How does a small protein hold on to a surface that cannot make up its mind? The site we want to cover is crowded with acidic side chains, dotted with a few basic ones, and broken up by greasy patches. A binder has to bury oil against oil, set charge against opposite charge, and leave no polar group stranded. The target is the putative acetyltransferase yjbC from Capnocytophaga canimorsus, perhaps a single domain of it, and the binder is a minibinder of 64 residues. No measured affinities stand behind anything said here about binding: structures and outcomes alike are computed predictions.

The target reads: MTLQWQNILDTEDLYFSQIWQIYQEAFPVTEKRNLQQQKRILKNQNYNLSAIFSSGTIAGLIGWWDFPSLRFIEHIAIAEKFRGGGLGSQFLNEFIEQNNKPILLEVEKPEDEISVRRIEFYKRLGFHLNIVDYLQPPYQKEQEPLPLFVMTYPKASSQQQIDVFVENHHQEIYFD

The starting binder, our first parent, reads: MTFDEFFGSLPDAERGRLDRTRSLEDYNDLFLSFYLRFVEYLKAHGLESPAARARRRRRRRFFD

The two are predicted to dock like this:
């Protein structure tokens, strides 16, 4: 069973406006890039924005980073009208299977029902919740860093391993 | 209220359970159980975590 995937290379792509609408609807302004920031990051060779199709219609997106030793999932969203059908888990399983590199993603600390369910969703797919001191840098200068937890696949990660990810990659992800 | 303040207030026997775990996975699972107890404590006392405050301050400044 295979979903249709398509990489979006720049803002002139035929599908960019539809992807951008899903992105704007799925994430608060404090948890995402504005359009100009997104236009710049699409030029980075390590960054990928992929559209996910269901029966020829765009159903979701993944913004992710393909680093030499790991993959970082920055944003993943299923368009509202496609939710509830298992597309999220199907898509993430296909992403996992693309190669053998470990995966890192950020999650809100489990302080409400939604954040707990999101952690449980990733755990069912084989991700491990790592209890670490971790700060997500803000996308906008005036905002403060956000304390989060980190989940990793296929193995749990220590604080030291997460610190290495921060040292190696945060500048590229959050400060460009 | 921080998690460290909550955890530090627990009896030594409870706090010692984390030190006795034998793997990173067991440590993380046990820690999560304490974290969920912390969240219940916050609800019961009308308190807010640092993470919840940081998220609220992010949103408020943006719209201001």
């Amino acid at each position: 069973m295979t979903l249709q995937w398509q990489n979006i290379l720049d803002t002139e792509d035929l599908y960019f406006s539809q992807i951008w609408q899903i992105y704007q609807e799925a994430f608060p302004v404090t948890e995402k890039r504005n359009l100009q920031q997104q236009k710049r990051i699409l030029k980075n060779q390590n960054y990928n924005l992929s559209a996910i199709f269901s029966s020829g219609t765009i159903a979701g997106l993944i913004g992710w980073w393909d680093f030499p030793s790991l993959r970082f999932i920055e944003h993943i969203a299923i368009a509202e009208k496609f939710r509830g059908g298992g597309l999220g888990s199907q898509f993430l399983n296909e992403f996992i299977e693309q190669n053998n590199k470990p995966i890192l993603l950020e999650v809100e600390k489990p302080e409400d029902e939604i954040s707990v369910r999101r952690i449980e969703f990733y755990k069912r797919l084989g991700f491990h919740l790592n209890i670490v001191d971790y700060l997500q840098p803000p996308y906008q200068k005036e905002q403060e860093p956000l304390p989060l937890f980190v989940m990793t696949y296929p193995k749990a990660s220590s604080q030291q391993q997460i610190d290495v990810f921060v040292e190696n990659h945060h500048q590229e992800i959050y400060f460009d | 209220m921080t998690f460290d303040e909550f955890f530090g207030s627990l009896p030594d026997a409870e706090r010692g359970r984390l030190d006795r775990t034998r793997s990173l996975e067991d440590y993380n699972d046990l820690f999560l159980s304490f974290y969920l107890r912390f969240v219940e404590y916050l609800k019961a006392h009308g308190l807010e975590s640092p993470a919840a405050r940081a998220r609220r301050r992010r949103r408020r400044r943006f719209f201001d």

Most of the binder's contacts come from its third helix, with others from the loop that follows, from the fourth helix and from the tail. We change residues there, and each variant is judged against the parent of the moment.

For the p.Phe62Lys variant, in the tail, which way does binding to the target move? Upward: binding is predicted to improve, and Lys62 enters the parent. Phe62 rests against the target's Val29, while Lys62 makes no steady contact with the target at all. The contacts therefore don't explain the gain. Perhaps a charged side chain is simply more at ease than an aromatic ring in a place exposed to water.

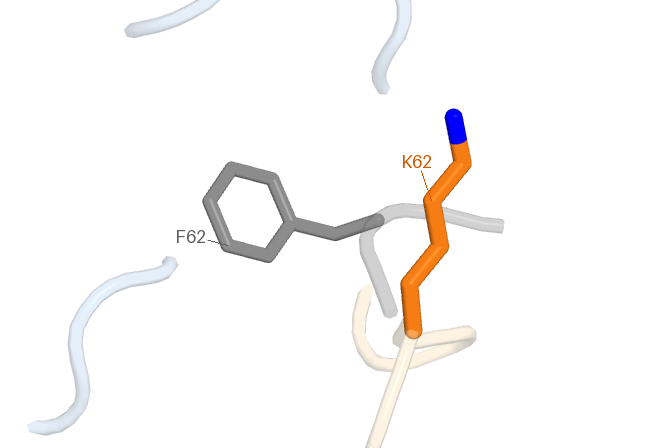
Close-up of p.Phe62Lys, with the old side chain in gray and the new one in orange; no target residue, which would be blue, lies close enough to be drawn. Only one of the repeated predictions is pictured each time, with dashes for its possible hydrogen bonds; the text counts only contacts that most of the models share.

Does p.Leu24Lys/p.Leu32Ala, a double replacement on the third helix, improve complementarity with the target? No, binding is predicted to become far worse, and the parent stays as it is. Leu24 sits against the target's Ala156, Ser157 and Ser158, and Leu32 against its Pro110 and Leu129. Neither new side chain can be placed reliably. The likely cost is lost greasy surface, since one leucine becomes charged and the other shrinks, but the pair cannot tell us which change matters more.

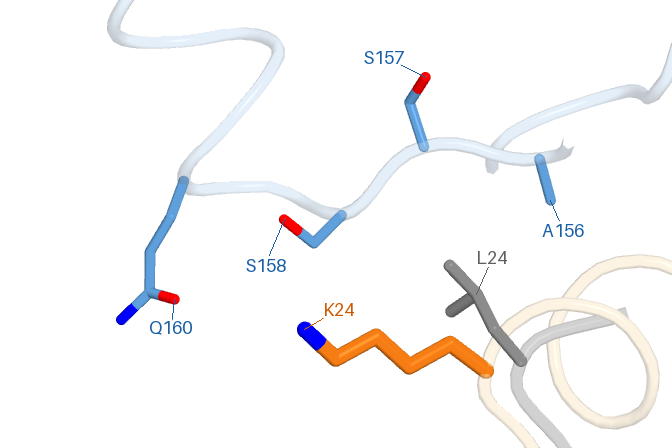
Close-up of p.Leu24Lys beside target residues Ala156, Ser157, Ser158 and Gln160.

Is binding impaired by p.Ala51Asn, on the fourth helix? No, it is predicted to be about the same, so the parent is kept. Ala51 has only glancing contact with the target. Asn51 bonds through its side chain to the backbone of the target's Lys109, and its own backbone bonds to Glu111. Meanwhile the binder's Tyr35 loses its contact with Lys109 and its hydrogen bond to Glu111, and Leu36 trades Pro110 for Val116. Gains and losses may roughly cancel.

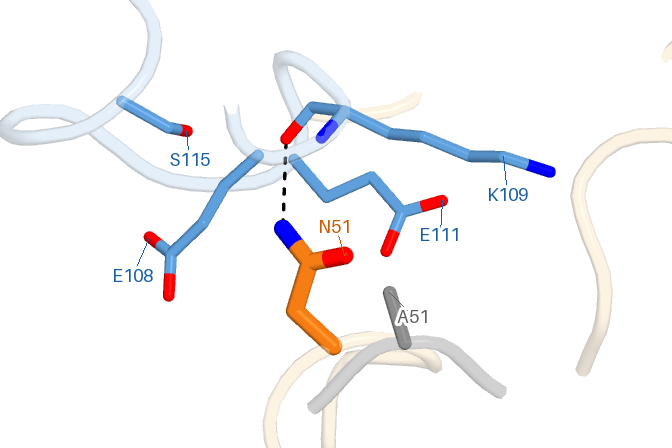
Close-up of p.Ala51Asn near target residues Glu108, Lys109, Glu111 and Ser115.

For the p.Arg58Gln variant, also on the fourth helix, which way does binding go? Downward: it is predicted to worsen, and Arg58 stays. In the parent, Arg58 hydrogen-bonds to Gln136 of the target and to the backbone of Thr30, Gln136 and Glu144, and it also lies against Thr30, Pro138, Gln143 and Leu146. Gln58 has no dependable position. Glutamine is polar too, but shorter and uncharged, and probably cannot cover so much ground.

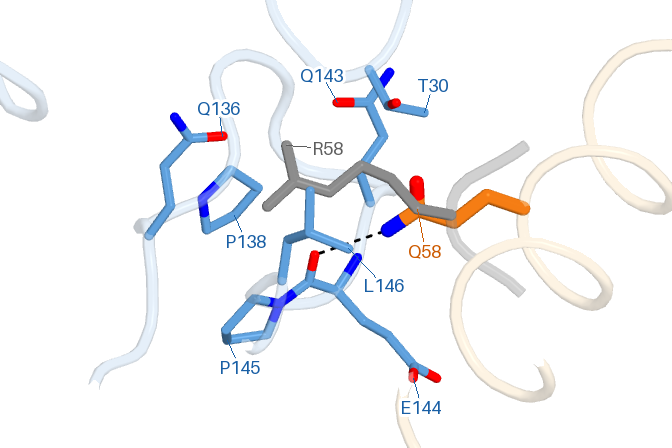
Close-up of p.Arg58Gln among target residues Thr30, Gln136, Pro138, Gln143, Glu144, Pro145 and Leu146.

Does p.Ser49Pro, in the loop before the fourth helix, improve complementarity? No, binding is predicted to worsen, and the serine remains in the parent. Ser49 hydrogen-bonds to the target's Glu111, whereas Pro49 merely touches it. The whole pose shifts: the binder's Phe63 gains Ile76 and Phe121, while Ala54, Arg55 and Arg58 each lose a contact. Proline's side chain cannot hydrogen-bond, which may be part of the cost.

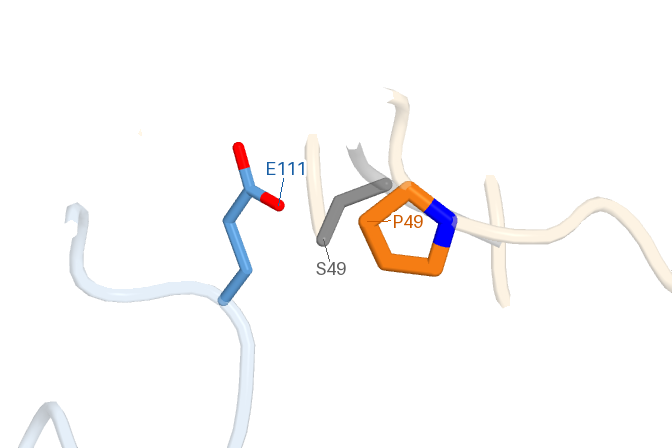
Close-up of p.Ser49Pro beside target residue Glu111.

Is binding impaired by p.Arg58Ile? Yes, it is predicted to be worse, and the parent keeps its arginine. Of everything Arg58 reaches, Ile58 retains only the contact with the target's Thr30, and the pose shifts as well. A greasy side chain has no means of replacing the lost hydrogen bonds, which probably counts against it here.

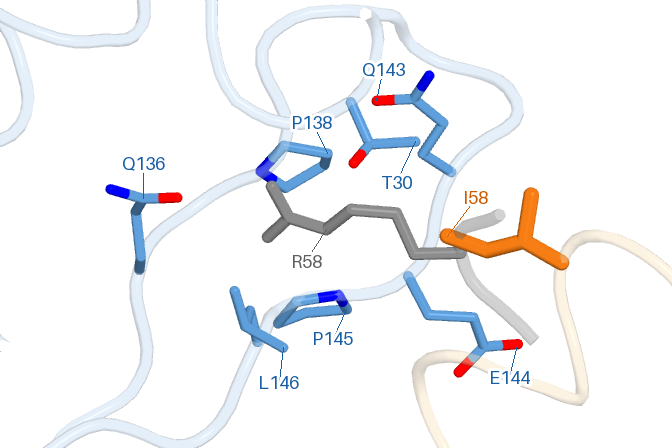
Close-up of p.Arg58Ile among target residues Thr30, Gln136, Pro138, Gln143, Glu144, Pro145 and Leu146.

For the p.Arg58His variant, what is the direction of change? Downward again: binding is expected to worsen, and the parent is unchanged. His58 does keep a hydrogen bond to the backbone of the target's Glu144 and its contact with Thr30, but the rest of the arginine's network is gone. Histidine is polar yet shorter, so one surviving bond seems not to be enough.

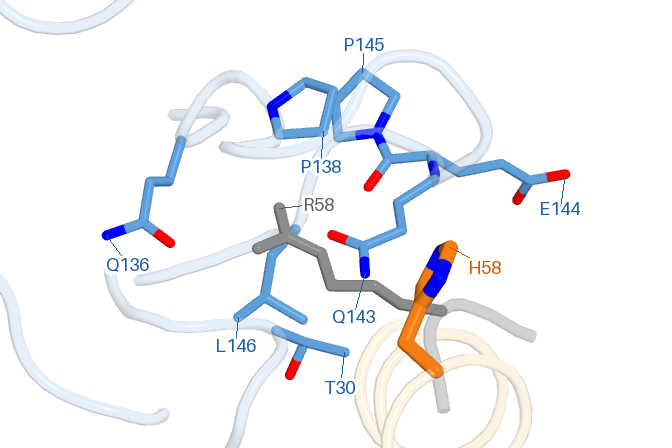
Close-up of p.Arg58His among target residues Thr30, Gln136, Pro138, Gln143, Glu144, Pro145 and Leu146.

Does p.Asn28Gly/p.Arg59Lys, one replacement on the third helix and one in the tail, improve complementarity? Yes, binding is predicted to improve, and both changes enter the parent. On paper this looks odd. Asn28 gives up hydrogen bonds to the backbone of the target's Leu129 and Ile131, and Arg59 gives up a salt bridge with Glu31; the newcomers make only slight contact. Elsewhere, the binder's Glu25 meets His128, Tyr27 meets Ile131 and Phe31 meets Phe149, while Leu36 loses Pro110. Those new contacts may compensate, but we cannot say which replacement helps.

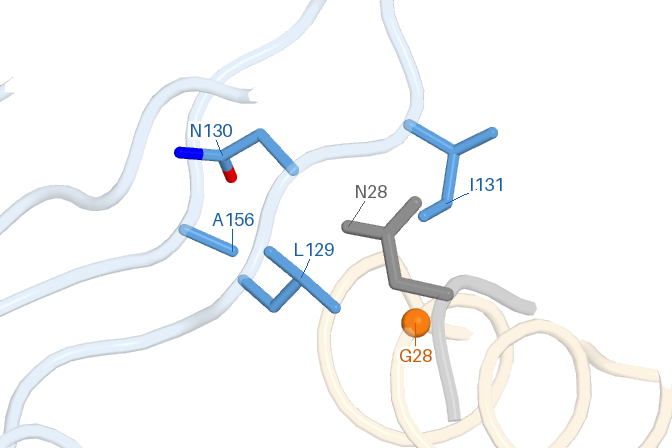
Close-up of p.Asn28Gly near target residues Leu129, Asn130, Ile131 and Ala156.

Is binding impaired by p.Tyr27Phe/p.Tyr35Leu, both on the third helix? Yes, it is predicted to be worse, and both tyrosines stay. Phe27 still rests on the target's Ile131, as Tyr27 does. Tyr35 touches Lys109, Pro110, Glu111 and Phe149 and hydrogen-bonds to Glu111, whereas Leu35 keeps only Pro110. The loss of that polar, aromatic side chain may well matter, but the binder also adopts a different pose, and the two replacements are not separated.

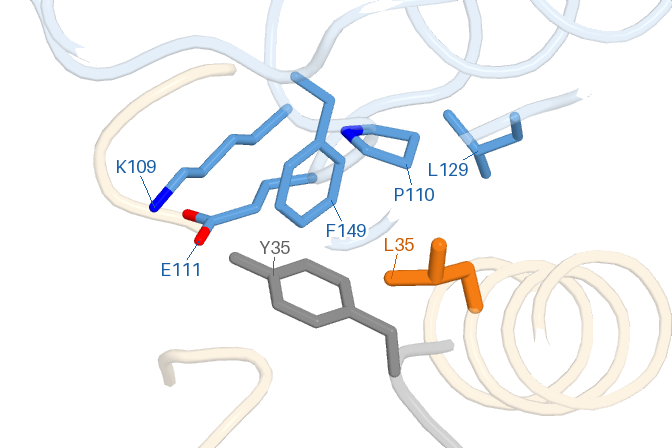
Close-up of p.Tyr35Leu near target residues Lys109, Pro110, Glu111, Leu129 and Phe149.

For the p.Leu32Tyr variant, in the middle of the third helix, which way does binding move? Upward, and by a wide margin: it is predicted to be far better, and Tyr32 joins the parent. Leu32 touches the target's Pro110 and Leu129. Tyr32 keeps both, adds Ile119, Glu120 and Lys123, and hydrogen-bonds to Glu120. The pose shifts, with other contacts won and lost around it. A larger ring with a hydroxyl group probably suits a spot where greasy and charged residues meet.

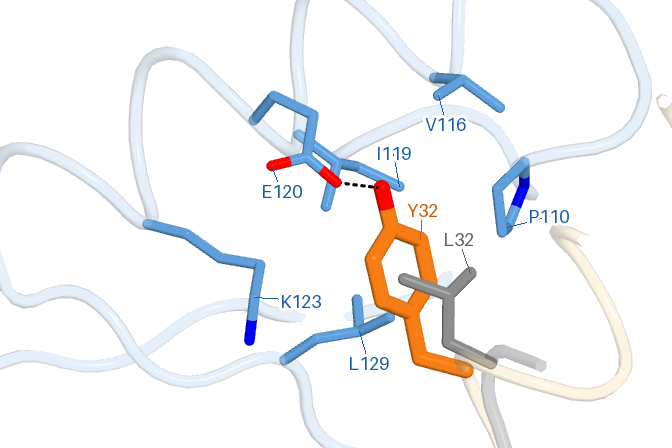
Close-up of p.Leu32Tyr among target residues Pro110, Val116, Ile119, Glu120, Lys123 and Leu129.

Does p.Leu36Phe, one turn further along, improve complementarity? No, binding is predicted to be about the same, and the leucine stays. Both side chains rest on the target's Val116. With Phe36, the binder's Phe3 picks up Glu111 and its Val39 picks up Glu113 and Val116, without visible benefit. One greasy side chain seems to do as well as the other.

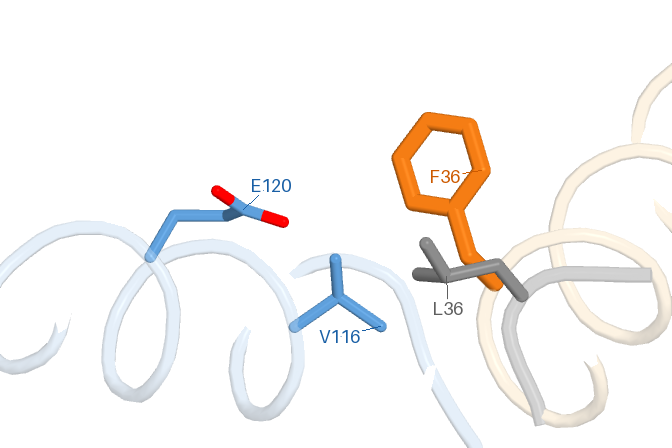
Close-up of p.Leu36Phe near target residues Val116 and Glu120.

Is binding impaired by p.Asp29Phe, on the same helix? Yes, severely: it is predicted to be far worse, and Asp29 remains. This aspartate forms a salt bridge with the target's Lys123. Phe29 cannot be placed with confidence, and having no charge it cannot pair with the lysine, which is the likeliest reason for the fall.

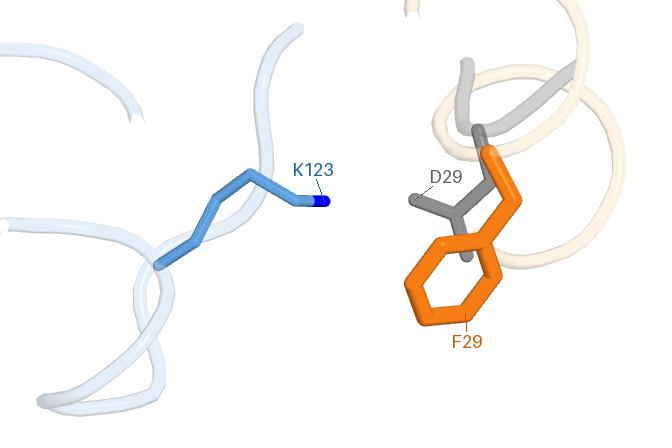
Close-up of p.Asp29Phe beside target residue Lys123.

For the p.Glu25Gln/p.Val39Glu variant, with replacements towards the two ends of the third helix, what is the direction? Downward, and steeply: binding is predicted to be far worse, and the parent holds. Glu25 touches the target's His128 and Ala156 and hydrogen-bonds to the backbone of Ala156; Val39 lies against Glu111 and Asp112. Neither new side chain settles reliably. Placing an acid at position 39, near two target acids, is a plausible fault, but the pair leaves the blame undivided.

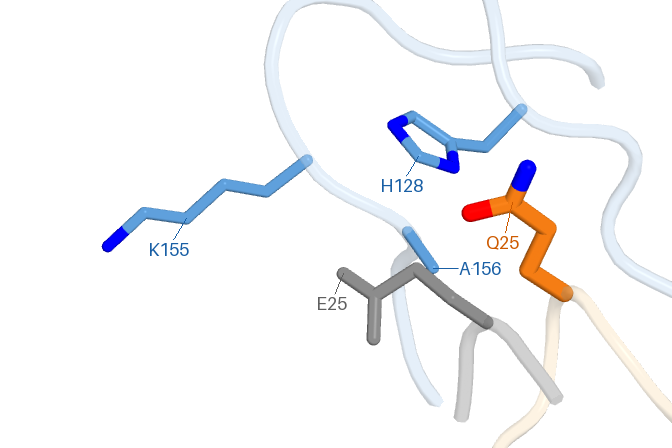
Close-up of p.Glu25Gln near target residues His128, Lys155 and Ala156.

Does p.Phe31Gly, which strips a ring from the third helix, improve complementarity? No, binding is predicted to be about the same, and the parent keeps Phe31. The ring rests on the target's Ile131, which Gly31 hardly meets. The pose shifts, and the binder's Tyr35 gains Lys109 and a hydrogen bond to Glu111, while Tyr32 loses Glu120. These exchanges may balance the missing ring.

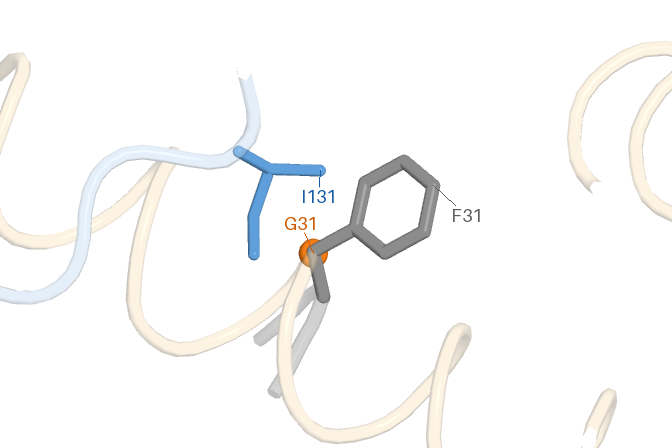
Close-up of p.Phe31Gly near target residue Ile131.

Is binding impaired by p.Ser49Asp? Yes, badly: it is predicted to be far worse, and the serine stays. In this parent, Ser49 hydrogen-bonds to the backbone of the target's Glu111. Asp49 loses that bond and sets a negative charge close to the negative Glu111. The binder's Arg55 also loses its salt bridge with Asp112. Repulsion between like charges, on top of the lost hydrogen bond, is the probable cause.

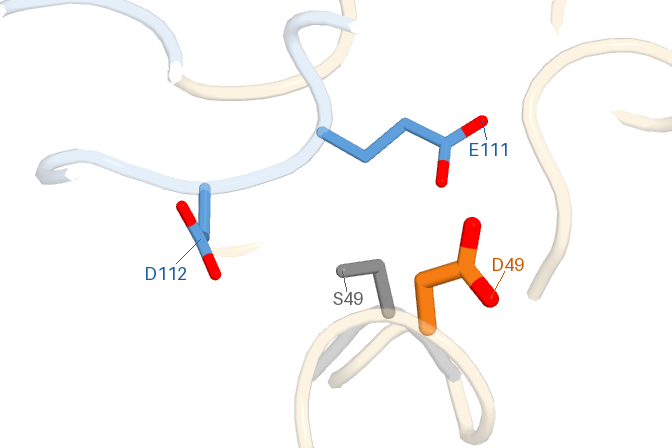
Close-up of p.Ser49Asp near target residues Glu111 and Asp112.

For the p.Asp64Gln variant, at the very end of the chain, which way does binding go? Neither: no directional change is predicted, and Asp64 is kept. It only grazes the target's Arg83 and Arg118, and Gln64 has no steady contact. A side chain so loosely engaged probably has little to lose.

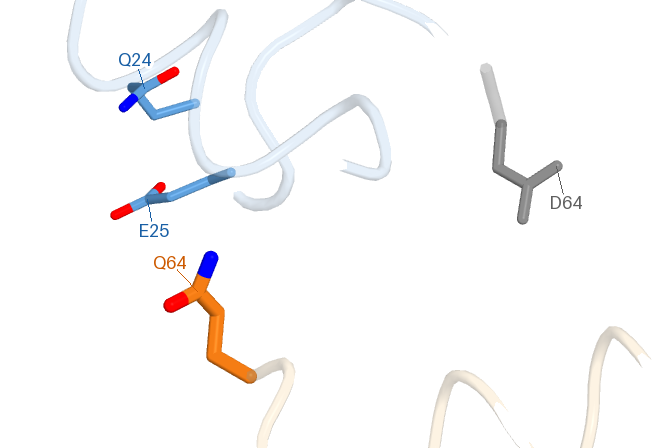
Close-up of p.Asp64Gln, with target residues Gln24 and Glu25 nearby.

Does p.Phe63Trp, next door, improve complementarity? No, binding is predicted to be about the same, and the parent stands. Phe63 lies against the target's Ile76, Ala77, Ile78, Gly88 and Phe121, and its backbone hydrogen-bonds to Arg118. Trp63 makes no steady contact, so the contacts would suggest a loss that the prediction does not show. We leave that unexplained.

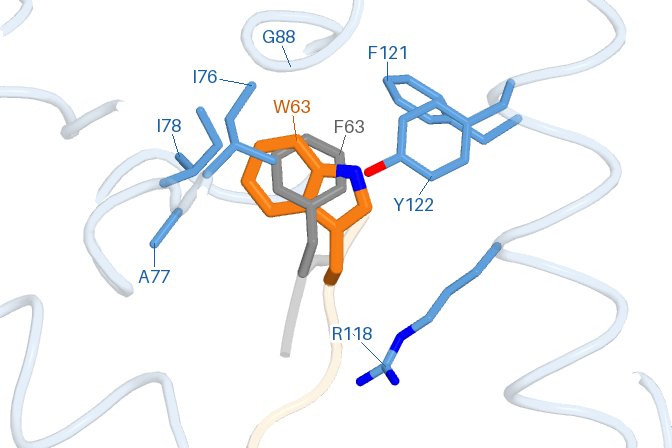
Close-up of p.Phe63Trp among target residues Ile76, Ala77, Ile78, Gly88, Arg118, Phe121 and Tyr122.

So which binder comes out on top? It is the parent carrying Gly28, Tyr32, Lys59 and Lys62, and its binding is predicted to be far better than that of the starting design.

The best binder reads: MTFDEFFGSLPDAERGRLDRTRSLEDYGDLFYSFYLRFVEYLKAHGLESPAARARRRRKRRKFD

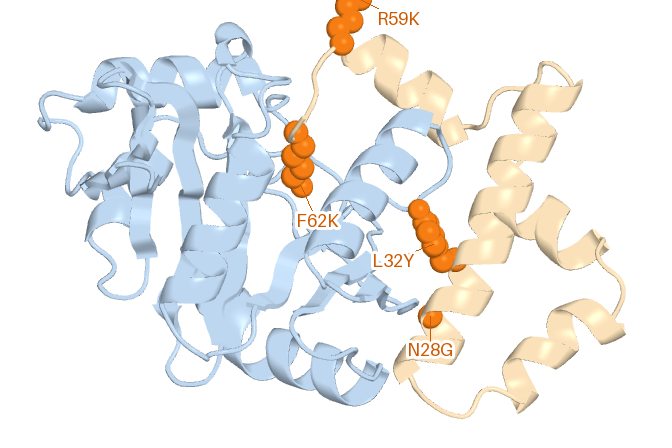
The whole complex, with the target in pale blue, the binder in pale orange and the side chains that differ from the start shown as orange spheres.

What, then, does this target want from a binder? The predictions favor a third helix that carries most of the interface. At position 32 they favor a large aromatic side chain with a polar tip, reaching the target's Pro110, Leu129 and Glu120. At position 29 they favor an acid to pair with Lys123.

On the fourth helix, position 58 calls for arginine: glutamine, isoleucine and histidine are all predicted to be worse. In the best binder it forms a salt bridge with Glu108, and Arg55 and Lys43 likewise pair with target acids, though neither of those two is tested. Position 49 favors a small side chain that can hydrogen-bond at Glu111, not proline, and above all not an acid.

Some lessons stay tentative because replacements came together. Leu24, Glu25, Tyr35 and Val39 look worth keeping, but none is tested alone, and the separate merits of Gly28 and Lys59 are unknown. Positions 31, 36, 51, 63 and 64 each tolerate the one replacement tried.

What should be avoided? Chiefly, adding negative charge beside Glu111 and Asp112, and giving up the charge partner of Lys123. And count contacts with caution: the predictions sometimes improve when contacts vanish, and sometimes stand still.